Side-chain swaps in a nanobody against Alba

An aromatic phenylalanine, next in sequence to a lysine on a helix, is the most distinctive residue of the site examined here. The target is the DNA/RNA-binding protein Alba from Candidatus Micrarchaeota, and the site consists mostly of helical residues, with a small contribution from loops. The binder is a nanobody (VHH). All structures and outcomes are computed, so each verdict is a prediction of binding based on how a model scores the interface.

Target sequence: MADEMNVANDETRTEEEGRKTNETNIVYIGKKPTMNYVLAVVTQFNNGMNEVSIKARGNSISKAVDVKEIVINKFLTDVKQKDISTASEELTNEDGSKSKVSSINITLMK

Starting nanobody: QVQLQESGGGLVQAGGSLRLSCAASGNISSNYAMGWYRQAPGKEREFVAGIYEVVTLYADSVKGRFTISRDNAKNTVYLQMNSLKPEDTAVYYCAAWTADGKDEYWGQGTQVTVSS

In silico complex, binder last:
């Protein structure tokens, strides 16, 4: 179980370690194994959510796609990809410098 | 390679119980996700229950009636099926995934038949 967020993501940049946000419909992909995030997504649908978003940045984007494919093809075949969007985001590094990073938001629905 | 071997299937009357076992052998780790799927005639294979570390999941159709558990010392996963209904009739498959989700393994399946 790992994840927290939604609107908090709009107010702060989240460098998640795979922790769940407090809004139960968003899963942020971090450093944990892929199957942790698969189970987090499946759990949200099983708890009654009709939509779940998978969000990732940079090197985690491939894992986000893996998570979506495993959820849809192996666990919840009645769930569909509603939307996929990408963006370029600016991050402020610890030394104050700026970096751009790609991000993805994959929205799944029943 | 990982090999999965199911057992415990059979014929049971509605309202009865069965316990399925899935023994895993080969190069398997306790951090693999494991689970049960089922396929009824003319239907697609559907998820039934899964376990990863201490987290368990169930399909809505079996919640409260089925319990998945795992004995890491024996590399075995169990599915206790209670209050069985005719619609639970299916071939039940054990599955396992590596923690990174890149490799999957399947057993040959065991038939469960629930008579009215």
């Amino acid at each position: 179980m790992a994840d927290e967020m939604n609107v908090a993501n709009d107010e702060t940049r989240t460098e998640e370690e795979g922790r769940k946000t407090n809004e139960t419909n968003i899963v942020y992909i971090g450093k944990k194994p892929t199957m942790n995030y698969v189970l987090a997504v499946v759990t949200q649908f099983n708890n009654g959510m009709n939509e779940v978003s998978i969000k990732a940045r940079g090197n985690s984007i491939s894992k986000a796609v893996d998570v979506k494919e495993i959820v849809i093809n192996k666990f919840l075949t009645d769930v569909k990809q509603k939307d996929i969007s990408t963006a370029s985001e600016e991050l402020t590094n610890e030394d104050g410098s700026k970096s751009k990073v790609s991000s993805i938001n994959i929205t799944l629905m029943k | 390679q990982v090999q999965l071997q199911e057992s415990g299937g059979g014929l049971v009357q509605a309202g009865g119980s069965l316990r399925l076992s899935c023994a895993a052998s080969g190069n398997i780790s306790s951090n693999y996700a494991m689970g049960w799927y089922r396929q009824a005639p003319g239907k697609e294979r559907e998820f039934v229950a899964g376990i990863y570390e201490v987290v368990t999941l169930y399909a809505d159709s079996v919640k409260g009636r089925f319990t998945i558990s795992r004995d890491n010392a024996k590399n075995t996963v169990y599915l206790q099926m209670n209050s069985l209904k005719p619609e639970d009739t299916a071939v039940y498959y054990c599955a396992a995934w590596t923690a990174d989700g890149k490799d999957e393994y399947w057993g040959q399946g065991t038939q469960v038949t629930v008579s009215s």

Numbering runs sequentially along each chain and follows no antibody scheme. Every swap is made in the nanobody, and each round is compared with the incumbent, the best design so far. The first incumbent is the starting design, which the model cannot place on Alba with confidence.

Round 1. D100→T, in CDR3, ranks lower than the starting design. A negatively charged side chain gives way to a neutral, branched one. Neither version has a dependable position on the target, so no contact can be blamed.

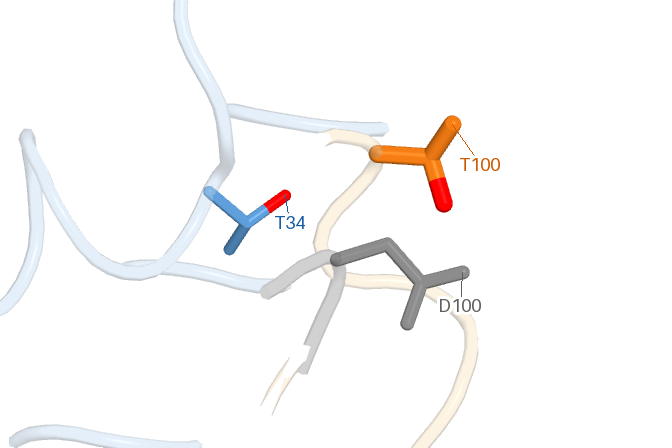
D100→T near target T34, with the old side chain in gray, the new one in orange and target residues in blue. Here and below, any dashes link polar atoms that lie close in one sampled model; the description keeps to bonds found in a majority of the models.

Round 2. E104→K, also in CDR3, is inferior by the score. The swap reverses a charge, but the binding mode is uncertain both before and after, which leaves the cause open.

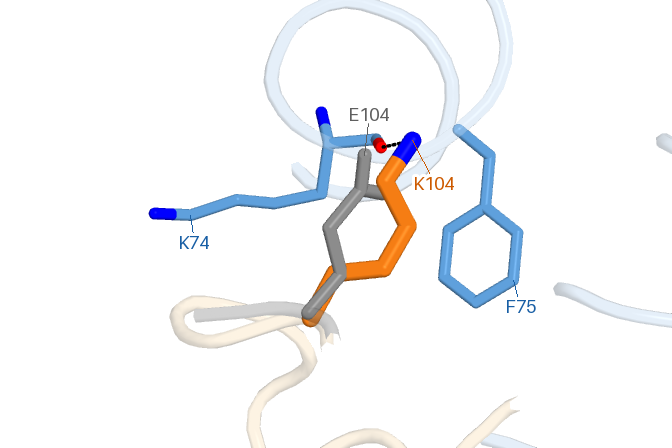
E104→K with target K74 and F75, the old binder laid onto the new pose.

Round 3. With A99→G/D100→T, computed binding goes down. Glycine allows CDR3 more freedom, and threonine removes a charge. The complex remains unresolved, and the role of the glycine cannot be separated from that of the threonine.

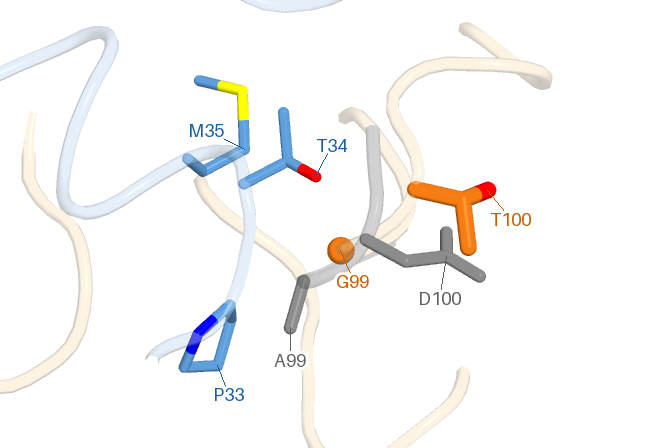
A99→G/D100→T beside target P33, T34 and M35.

Round 4. G101→N ranks lower. It adds a polar amide at a CDR3 position that had no side chain, and the model still finds no convincing placement for the nanobody.

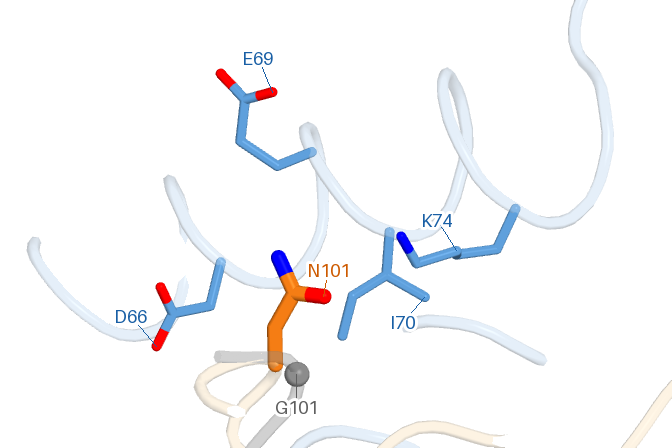
G101→N with target D66, E69, I70 and K74, the old binder laid onto the new pose.

Round 5. The pair Y52→W/T98→I is inferior by the score. A larger ring in CDR2 and a more hydrophobic residue in CDR3 do not settle the nanobody on Alba, and neither swap can be judged alone.

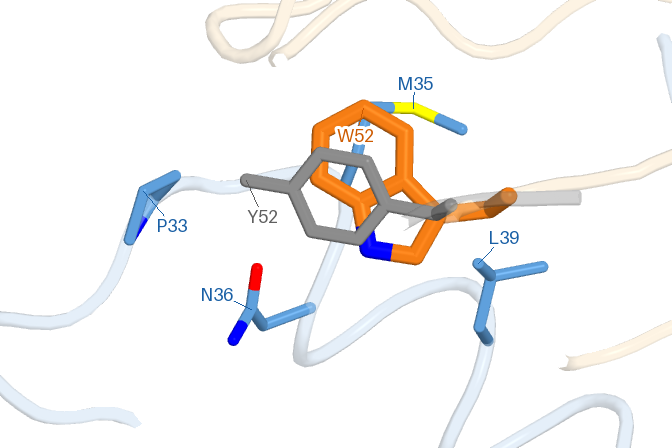
Y52→W near target P33, M35, N36 and L39.

Round 6. G101→E sends computed binding down. Both replacements for this glycine rank lower, perhaps because the loop needs its flexibility, although there are no reliable contacts to support that inference. The starting design remains the incumbent.

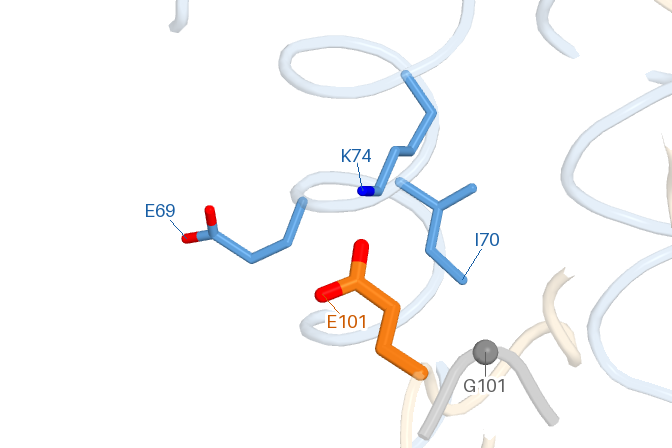
G101→E with target E69, I70 and K74, the old binder laid onto the new pose.

Round 7. A33→L, in CDR1, ranks far higher and becomes the incumbent. The model now places the nanobody with confidence, with its L33 resting against target M35, L39 and F75. These helical residues form a hydrophobic patch. The likely explanation is that leucine reaches into the patch and buries it, whereas the methyl group of alanine is too short to anchor the complex.

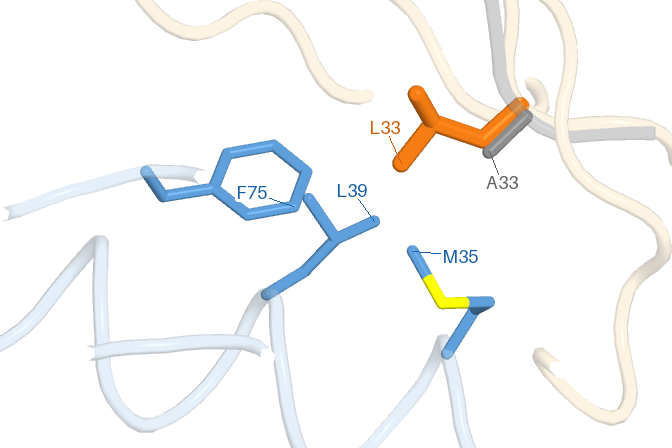
A33→L among target M35, L39 and F75.

Round 8. A99→E is superior by the score and is carried forward. Like the alanine, this CDR3 glutamate lies against target P33 and makes backbone-to-backbone hydrogen bonds with target T34 and M35. The partners are unchanged and no salt bridge appears at this position, so the contacts do not explain the gain.

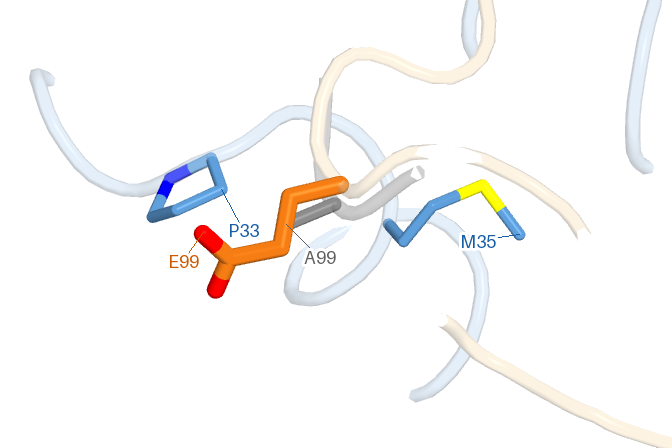
A99→E beside target P33 and M35.

Round 9. D100→T, now tested on a design with a defined interface, ranks lower. The backbone of D100 forms a hydrogen bond to target T34, whereas threonine only grazes T34 and M35. Because the lost bond involves the main chain, the side chain probably acts indirectly, by influencing the local shape of CDR3.

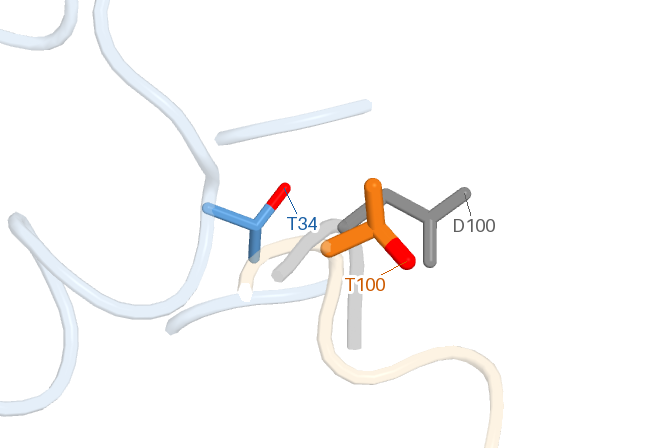
D100→T next to target T34.

Round 10. Computed binding goes down with Y52→P. The CDR2 tyrosine hydrogen-bonds to target N36 and lies against both N36 and L39. Proline keeps only the L39 contact, and nearby L57 of the nanobody also loses its hold on target L39. That second loss suggests that the rigid proline disturbs the loop beyond its own position.

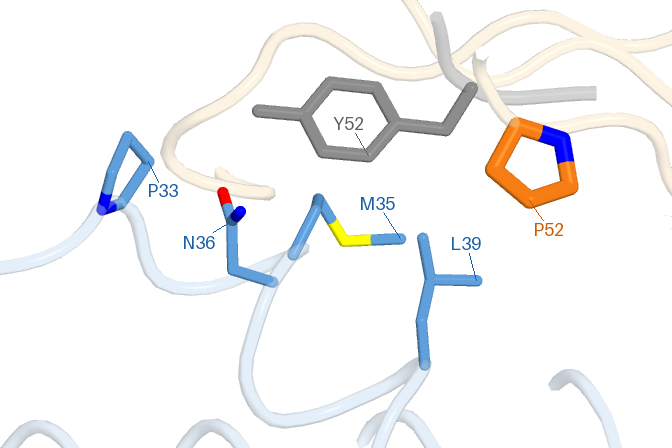
Y52→P with target P33, M35, N36 and L39.

Round 11. D100→A is far inferior by the score. The aspartate's backbone bond to target T34 can no longer be traced, because the model loses confidence in the placement altogether. As with threonine, a plausible reading is that CDR3 needs a suitably shaped polar side chain here to present its backbone to Alba.

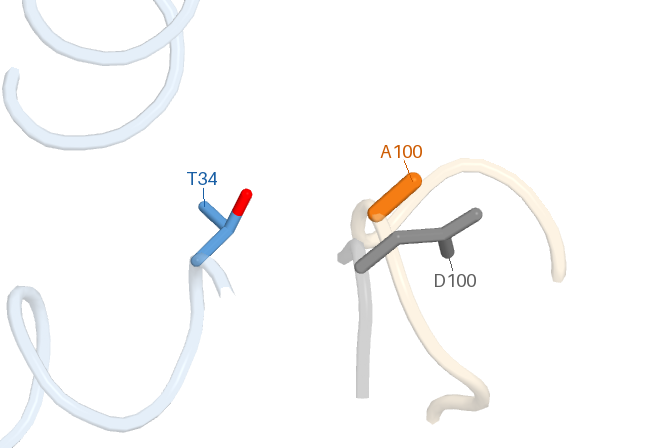
D100→A near target T34, the variant laid onto the earlier design's pose.

Round 12. Y52→S ranks about level with the incumbent and is not kept. Serine gives up the hydrogen bond and the packing with target N36 and only brushes L39. The tyrosine's contacts therefore seem to bring little net benefit, and their loss alone is unlikely to account for the proline result.

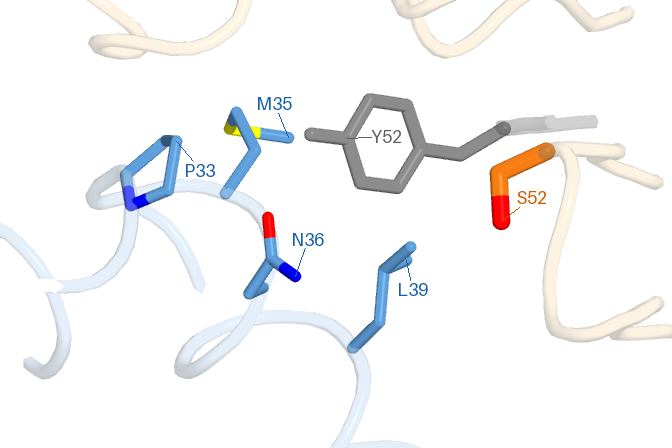
Y52→S with target P33, M35, N36 and L39.

Round 13. With Y52→L, computed binding goes up, and the variant takes over as incumbent. Leucine cannot hydrogen-bond to target N36 through its side chain, but it preserves the packing against N36 and L39. A medium-sized aliphatic group may fit this edge of the hydrophobic patch more comfortably than tyrosine, while covering surface that serine leaves open.

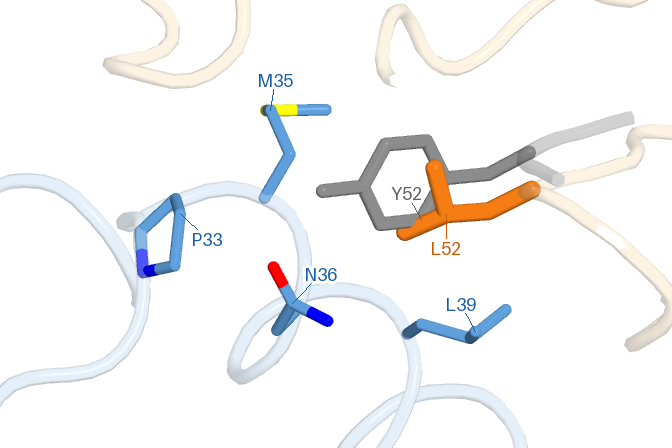
Y52→L with target P33, M35, N36 and L39.

Round 14. D103→S leaves computed binding essentially unchanged, and the incumbent stays. Neither residue has a persistent contact with Alba, which is consistent with a CDR3 position whose charge matters little.

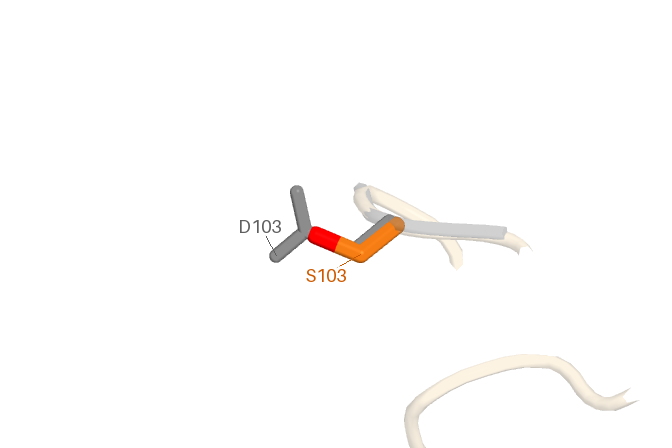
D103→S, with no target residue close enough to be drawn.

Round 15. K102→G ranks lower. Neither the lysine nor the glycine engages the target steadily, so the contacts offer no explanation. Added flexibility in CDR3 is one possibility.

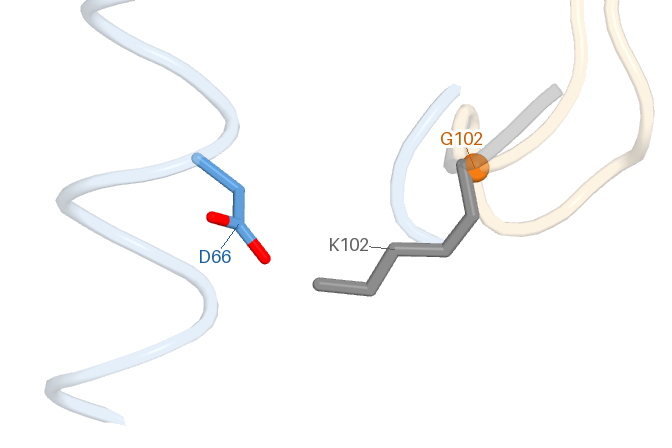
K102→G with target D66.

Round 16. L57→I/W97→F is superior by the score, and both swaps are carried forward. In CDR2, L57 meets target L39, V42 and T43; isoleucine keeps L39 and V42, leaves T43 and reaches N46 and F75. In CDR3, phenylalanine lies against target M35, K74 and F75, as the tryptophan does before the swap. The pair may fit more closely around target F75, but neither swap is tested alone, so the credit cannot be divided.

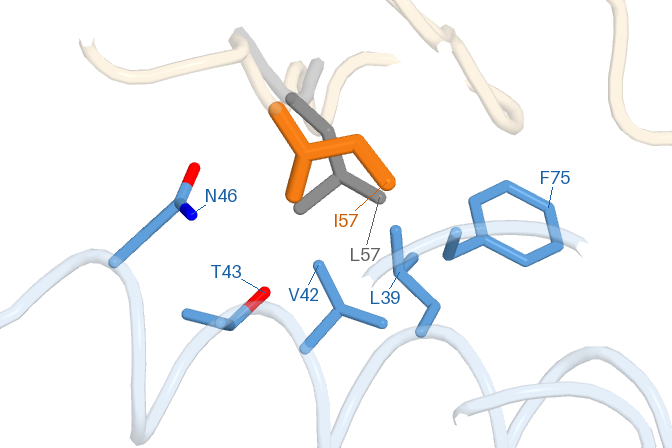
L57→I with target L39, V42, T43, N46 and F75.

Round 17. E99→W ranks far lower. Tryptophan retains the contact with target P33 and the backbone bonds to T34 and M35, while I57 of the nanobody loses contact with target N46. The bulky ring may shift the nanobody on the site in a way that alanine and glutamate do not, though the contact changes are modest for so large a drop.

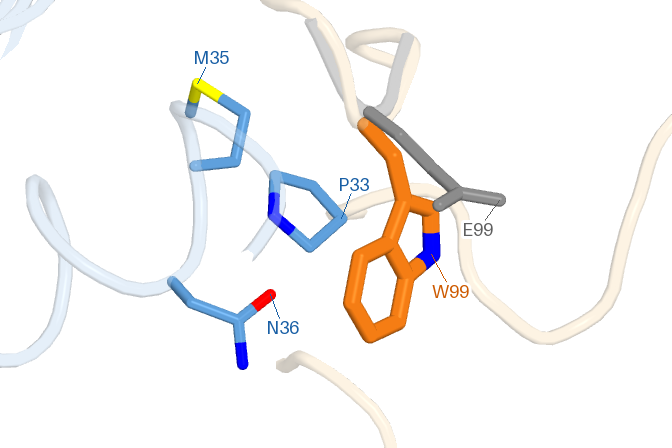
E99→W beside target P33, M35 and N36.

Round 18. D100→N is about equal by the score and is not adopted. Asparagine preserves the backbone hydrogen bond to target T34; elsewhere, nanobody D60 comes close to the like-charged target D78. Set against the threonine and alanine results, this suggests that position 100 depends on the shape and polarity shared by aspartate and asparagine more than on charge.

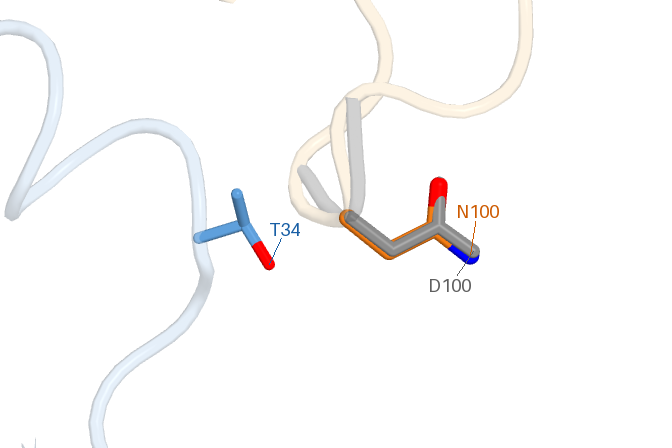
D100→N next to target T34.

Round 19. Under L33→A/F97→Y, computed binding goes down sharply. L33 of the incumbent sits against target M35 and F75, whereas alanine scarcely reaches M35. Tyrosine at 97 keeps M35 and F75 but loses the phenylalanine's contact with target K74. Round 7 makes the loss of leucine the likelier main cause, although the added hydroxyl may also contribute.

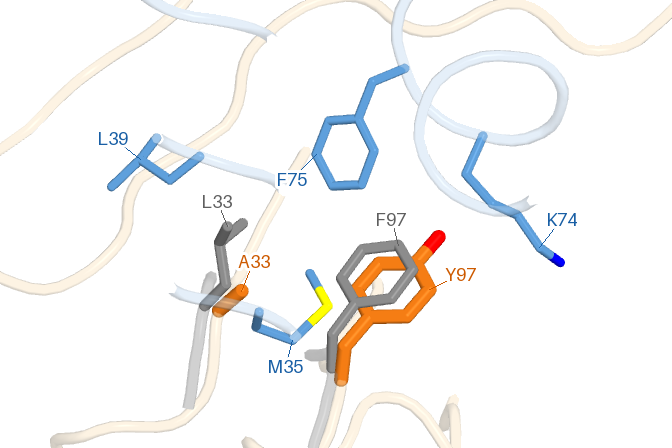
L33→A/F97→Y with target M35, L39, K74 and F75.

The best design overall is the incumbent from round 16, which carries A33→L/Y52→L/L57→I/W97→F/A99→E. It ranks far higher than the starting design, and its interface is predicted with confidence.

Final nanobody: QVQLQESGGGLVQAGGSLRLSCAASGNISSNYLMGWYRQAPGKEREFVAGILEVVTIYADSVKGRFTISRDNAKNTVYLQMNSLKPEDTAVYYCAAFTEDGKDEYWGQGTQVTVSS

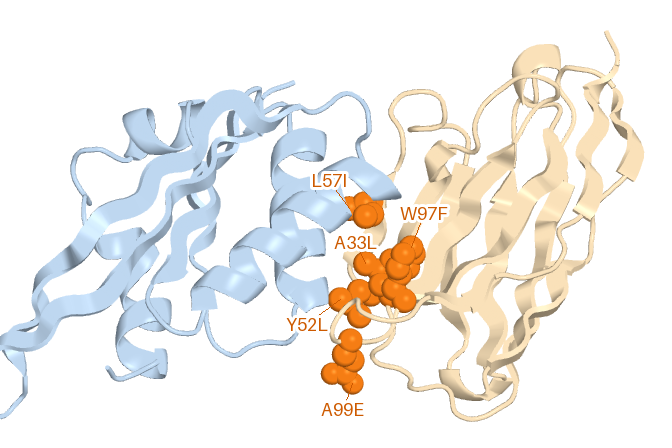
The final complex, with the target in pale blue, the binder in pale orange and the side chains that differ from the start as orange spheres.

The predictions favor, above all, hydrophobic coverage of target M35, L39 and F75. On the nanobody, leucine at 33 has the clearest support, followed by leucine at 52 against target N36 and L39. Isoleucine at 57 and phenylalanine at 97 are favored as a pair. The unchanged nanobody residues F47 and V55 add packing against target F75 and L39, respectively.

Around this core, the modelled interface is polar. CDR3 bonds through its backbone to target T34 and M35, with glutamate preferred at 99 and aspartate or asparagine at 100. Nanobody E104 and D60 form salt bridges with target K74 and K110, respectively. Nanobody Y37 lies against target K74 and hydrogen-bonds to its backbone, while nanobody Y58 and K63 hydrogen-bond with target N46. These outer contacts are not varied once the pose is established, so their individual value is unknown.

The predictions disfavor alanine at 33, proline at 52, tryptophan at 99, threonine or alanine at 100, and glycine at 102. Replacing G101 or reversing the charge at 104 is also disfavored, on weaker evidence from designs with no settled position on Alba.